A binder for this site on the cold shock domain-containing protein from Achromobacter faces a mixed chemical problem. Exposed aromatic rings on the target's strands lie beside a loop that presents an arginine, a serine, a leucine and polar backbone groups, so one binding surface has to suit both greasy and polar partners.

The target sequence is MIIGTVKFVARSGLFGMISRDDRLPKVYVSLQELQRAGGKALRKGQRFGFELSTPKTEARPQAVNLFFLEEGGK

The starting antibody Fv is VH: EVQLVESGAEVVKPGASVKMSCKASGYTFTDYDMHWIKQTPGQGLEWIGAISPFFGVSSYTQKFKVKATLTSDKSSSTAYMQLSSLTSEDSAVYFCARQHWEEDISMDYWGQGTSVTVSS VL: DIVMTQSPASLTVSLGQRATISCRASKSLGGDLSKHVHWYQQRPGQPPKLLIYLVSKLASGVPARFNGSGSGTDFTLNIHPVEEEDAATYYCQHDYGTSVTFGSGTKLEIK

All structures and binding changes described here come from computational prediction, and none is measured in the lab. Binder residues are marked heavy or light, with sequential numbering along each chain.

At the start, heavy Phe54 and Phe55 of CDR-H2 cover target Tyr28, and heavy Phe55 also reaches target Phe15 and Gln62. In CDR-H3, heavy Trp101 and Glu102 meet target Phe15 and Phe8, respectively. Target Arg11 forms a salt bridge with heavy Asp104 and hydrogen bonds with light His36 and the backbone of heavy Trp101. Target Ser12 hydrogen-bonds to heavy Asp33 and light Thr98.

When heavy Ala50→Gly + heavy Phe55→Ile + light Thr98→Tyr is modeled, the complex with the target is greatly destabilized. Before the change, heavy Ala50 grazes target Leu14, heavy Phe55 lies against target Phe15, Tyr28 and Gln62, and light Thr98 pairs its backbone with that of target Ser12. The variant cannot be placed reliably, so its contacts cannot show which substitution is responsible. The starting Fv remains the working design.

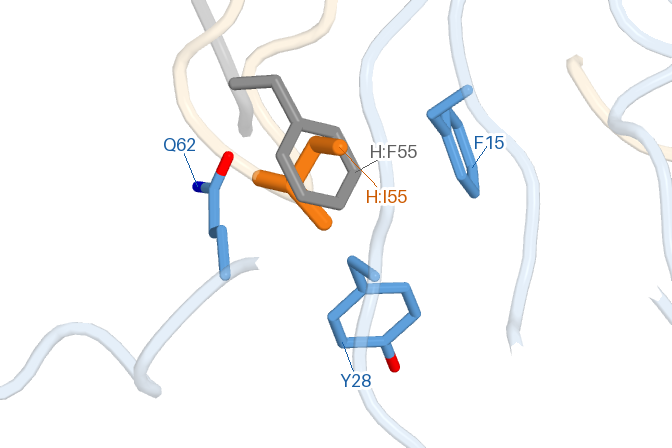
Heavy Phe55→Ile is shown beside target Phe15, Tyr28 and Gln62, with the old side chain gray, the new one orange and the target residues blue. Throughout, dashed lines are the polar contacts of just the one model drawn; only those that persist from model to model count as bonds in the text.

The predicted affinity conferred by heavy Val57→Ile trails that of the working design by a wide margin. This CDR-H2 valine only brushes target Leu14, Ser30 and Gln32, and with isoleucine no dependable binding arrangement emerges. Such faint contacts do not explain so large a penalty for an extra methyl group. Valine stays.

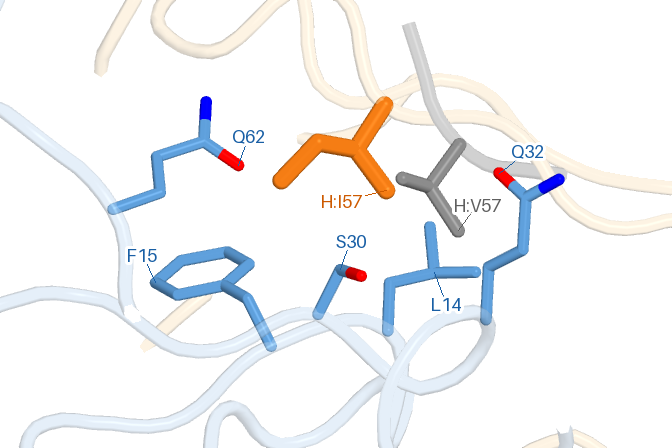
Heavy Val57→Ile is shown near target Leu14, Ser30 and Gln32.

Of the two, the working design and the heavy Trp101→Val variant, the better predicted binder is the variant. Valine preserves both the main-chain hydrogen bond to target Arg11 and the contact with target Phe15. Elsewhere, heavy Phe55 gains contact with target Val29 and Ser30, and heavy Asp104 settles against target Arg11. The smaller side chain may let neighboring residues sit closer in this background. The variant becomes the working design.

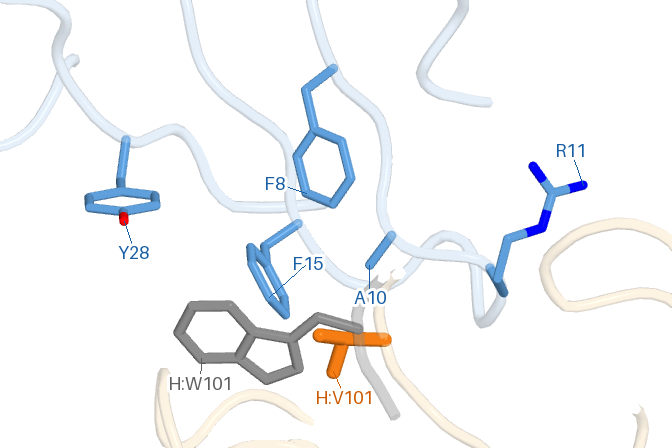
Heavy Trp101→Val is shown with target Phe8, Arg11 and Phe15.

For heavy Phe55→Lys + heavy Asp104→Gly, the computed consequence is that binding worsens sharply. The phenylalanine spans target Phe15, Tyr28, Val29, Ser30 and Gln62, while the aspartate pairs with the charge of target Arg11. The variant has no trustworthy bound structure and is dropped. Placing a charge on the aromatic patch and removing a salt bridge could each be costly, but their effects are not separated.

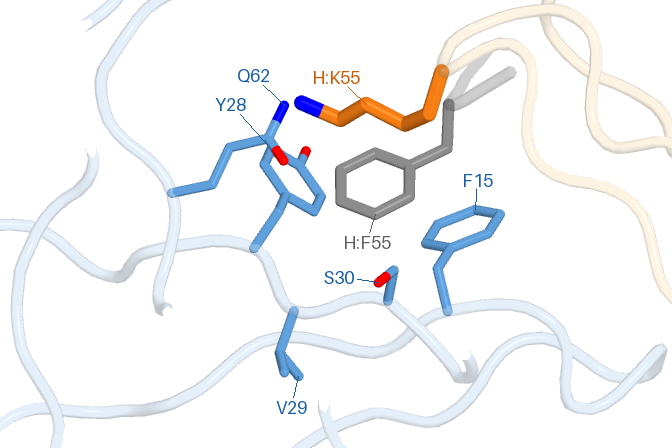
Heavy Phe55→Lys is overlaid on the earlier design's pose, beside target Phe15, Tyr28 and Gln62.

The heavy Ser58→Leu variant is predicted to bind the target far less avidly than the working design. The serine sits at the edge of the interface in CDR-H2, just within reach of target Leu14, and the leucine variant finds no clear position on the target. The contacts offer little explanation, though leucine might disturb the shape of the loop. Serine is retained.

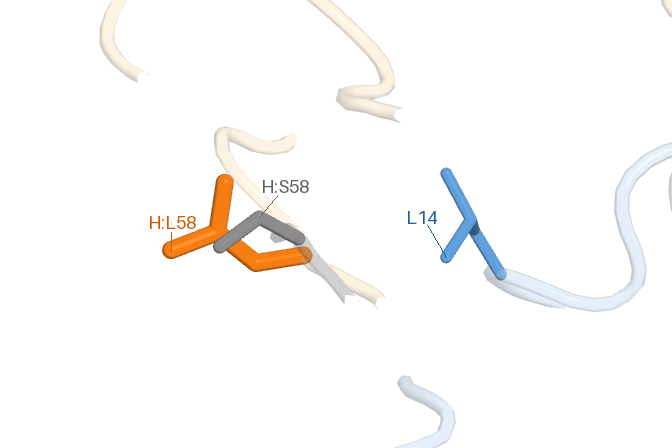
Heavy Ser58→Leu is overlaid on the earlier design's pose, near target Leu14.

The heavy Val101→Pro + heavy Asp104→Pro change badly hurts modeled binding. Both original residues engage target Arg11, the valine through its backbone and the aspartate through its charge, and the variant's placement is uncertain. Proline has neither an amide hydrogen nor a charge, and it restricts the backbone, so either substitution could undo the fit of CDR-H3. Neither is kept.

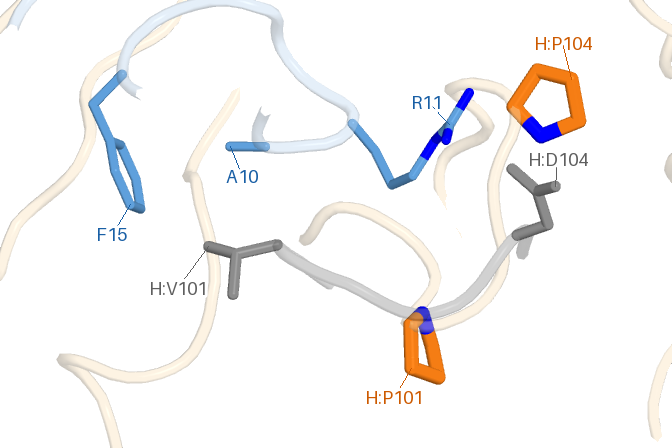
Heavy Val101→Pro + heavy Asp104→Pro is overlaid on the earlier design's pose, with target Ala10, Arg11 and Phe15.

When heavy Asp33→Ser is modeled, the complex is destabilized. This CDR-H1 aspartate hydrogen-bonds to target Ser12 and rests against both that residue and target Leu14. Serine only skims them, and heavy Phe55 also loses contact with target Val29. The shorter side chain probably cannot reach far enough to keep the hydrogen bond. Aspartate stays.

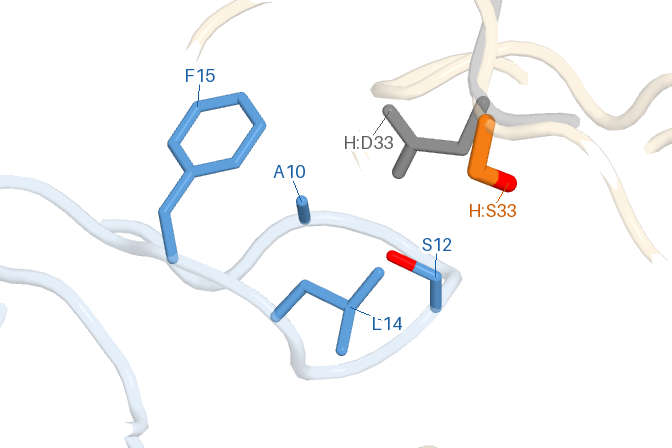
Heavy Asp33→Ser is shown beside target Ser12 and Leu14.

The predicted affinity conferred by heavy Val57→Ile, now in the background containing heavy Val101, trails that of the working design. Here heavy Val57 leans on target Leu14, and isoleucine keeps that contact while adding target Ser30. Extra contact thus need not mean a better fit. Isoleucine fares worse in both backgrounds, which suggests limited room, although the contacts do not establish this. The working design is unchanged.

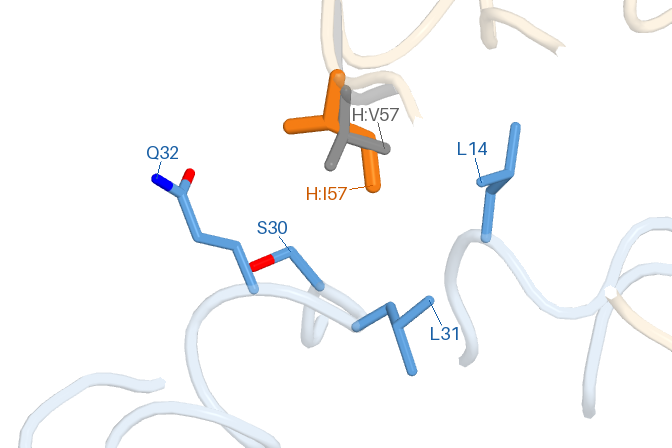
Heavy Val57→Ile is shown with target Leu14, Ser30, Leu31 and Gln32.

Between the working design and the light Thr98→Tyr variant, the better predicted binder is the working design, by far. The threonine in CDR-L3 shares a main-chain hydrogen bond with target Ser12, whereas tyrosine yields no credible docked arrangement. Its backbone could form the same bond in principle, so the bulky ring may be the obstacle. This substitution could also account for the first variant's result, though it does not clear the other substitutions made there. Threonine is retained.

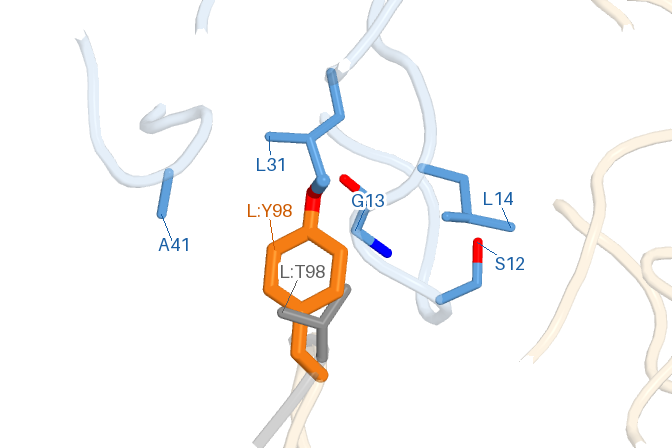
Light Thr98→Tyr is shown near target Ser12, Gly13 and Leu14.

For heavy Phe55→Leu + heavy Val101→Trp + light Gly97→Tyr, the computed consequence is that binding improves. Heavy Leu55 still covers target Phe15 and Tyr28 but gives up target Val29, Ser30 and Gln62. The restored heavy Trp101 keeps the backbone bond to target Arg11 and the contact with target Phe15, and adds target Phe8. Light Gly97 scarcely meets the target loop, whereas tyrosine lies along target Val9, Ala10, Arg11 and Gly13 and forms a main-chain hydrogen bond with that arginine.

Nearby, heavy Val57 gains contact with target Ser30, and light Thr98 with target Gly13. Fuller coverage of the loop is a plausible source of the gain, but no substitution is isolated, and tryptophan earlier fared worse than valine at heavy position 101. All three pass into the working design.

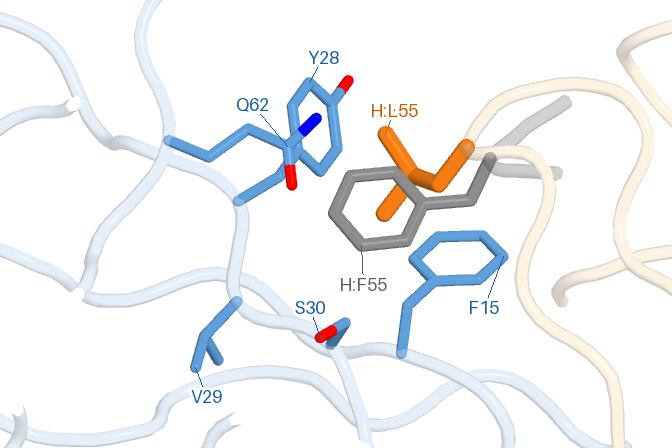
Heavy Phe55→Leu is shown with target Phe15, Tyr28, Val29, Ser30 and Gln62.

The heavy Ser52→Arg + heavy Phe54→Tyr + heavy Ser59→Thr variant is expected to bind much less avidly than the working design. Within CDR-H2, heavy Ser52 nestles against target Leu14 and Phe15, heavy Phe54 contacts target Tyr28, and heavy Ser59 lies at the fringe of target Leu14 and Leu31. The new contacts cannot be assigned with confidence. A long, charged arginine beside hydrophobic residues is a reasonable suspect, but it is not tested alone. The set is discarded.

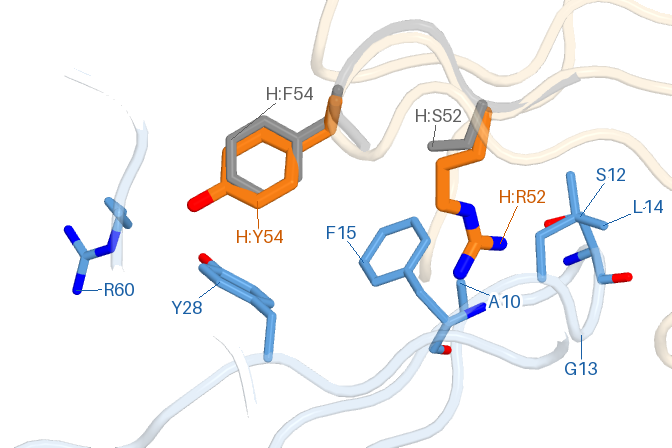
Heavy Ser52→Arg + heavy Phe54→Tyr is overlaid on the earlier design's pose, near target Leu14, Phe15 and Tyr28.

The heavy Phe54→Leu + heavy Glu102→Tyr change helps predicted binding. Leucine keeps the contact with target Tyr28 and also reaches target Phe15. Tyrosine sits against target Phe8, as the glutamate does, and adds a backbone-mediated hydrogen bond to target Arg11, while light His36 loses its bond to that arginine. A branched aliphatic side chain may fit the target's rings more easily, and an uncharged residue may suit target Phe8, but the gain belongs to the pair. Both enter the working design.

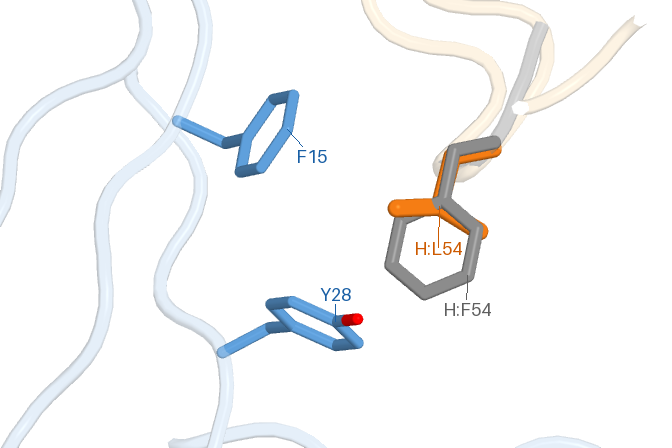
Heavy Phe54→Leu is shown beside target Phe15 and Tyr28.

When heavy Tyr102→Trp is modeled, the complex is essentially unaffected. Tryptophan maintains contact with target Phe8 but lacks the hydrogen bond to target Arg11, and heavy Asp104 no longer rests against that arginine. The larger ring brings no evident advantage, so tyrosine stays.

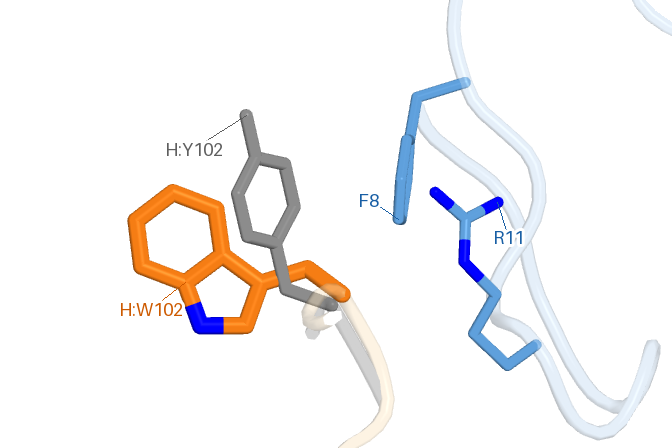
Heavy Tyr102→Trp is shown with target Phe8 and Arg11.

The predicted affinity conferred by heavy Ser52→Asp falls far below that of the working design. Serine fits closely against target Leu14 and Phe15, while the aspartate variant has no well-defined bound position. Burying a carboxylate against those nonpolar side chains is probably costly. Together with the earlier arginine-containing variant, this suggests that the position accepts added charge or bulk poorly. Serine is kept.

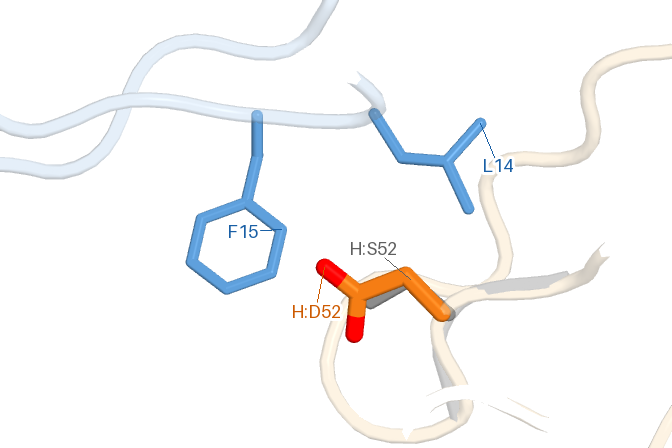
Heavy Ser52→Asp is overlaid on the earlier design's pose, beside target Leu14 and Phe15.

Of the working design and the heavy Tyr102→Ile variant, neither is clearly the better predicted binder. Isoleucine makes only glancing contact with target Phe8 and Arg11 and loses the tyrosine's hydrogen bond. Meanwhile, heavy Trp101 gains contact with target Ala10, and light His36 recovers its bond to target Arg11. These adjustments may offset the loss. The working design keeps tyrosine.

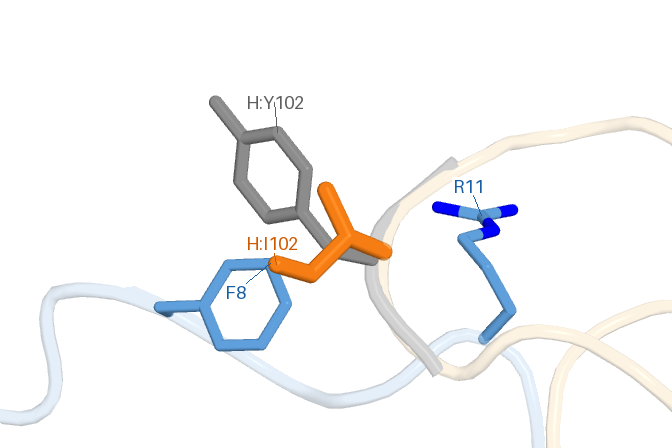
Heavy Tyr102→Ile is shown with target Phe8 and Arg11.

The best design overall carries heavy Phe54→Leu + heavy Phe55→Leu + heavy Glu102→Tyr + light Gly97→Tyr, with heavy position 101 back at its original tryptophan. It is predicted to bind far better than the starting Fv, and its interface is modeled with confidence.

Its sequence is VH: EVQLVESGAEVVKPGASVKMSCKASGYTFTDYDMHWIKQTPGQGLEWIGAISPLLGVSSYTQKFKVKATLTSDKSSSTAYMQLSSLTSEDSAVYFCARQHWYEDISMDYWGQGTSVTVSS VL: DIVMTQSPASLTVSLGQRATISCRASKSLGGDLSKHVHWYQQRPGQPPKLLIYLVSKLASGVPARFNGSGSGTDFTLNIHPVEEEDAATYYCQHDYYTSVTFGSGTKLEIK

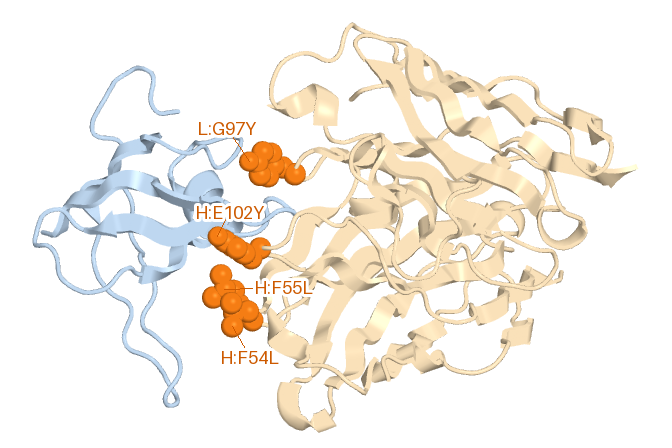
The whole final complex is shown with the target pale blue, the binder pale orange and the side chains that differ from the start as orange spheres.

The predictions favor a binder that covers the target's aromatic patch with hydrophobic side chains and holds the adjoining loop through hydrogen bonds. Leucines at heavy positions 54 and 55 suit target Phe15 and Tyr28, and tyrosine at light position 97 covers the stretch from target Val9 to Gly13, although each arrives alongside other substitutions. Heavy position 101 offers target Phe15 a hydrophobic side chain and target Arg11 a backbone partner, roles that both valine and tryptophan fill. Heavy position 102, beside target Phe8, is permissive, with tyrosine, tryptophan and isoleucine about equal. Target Ser12 is best served by keeping heavy Asp33 and light Thr98. Heavy Asp104 is worth keeping beside target Arg11, though it is only replaced in combinations and the final model shows contact without the salt bridge.

The predictions also favor a small, neutral serine at heavy position 52, valine at heavy 57 and serine at heavy 58. They argue against aspartate at heavy 52, a shorter side chain at heavy 33, and added bulk at heavy 57, heavy 58 or light 98. On the weaker evidence of combined substitutions, they also disfavor positive charge against the aromatic patch and prolines where CDR-H3 meets target Arg11.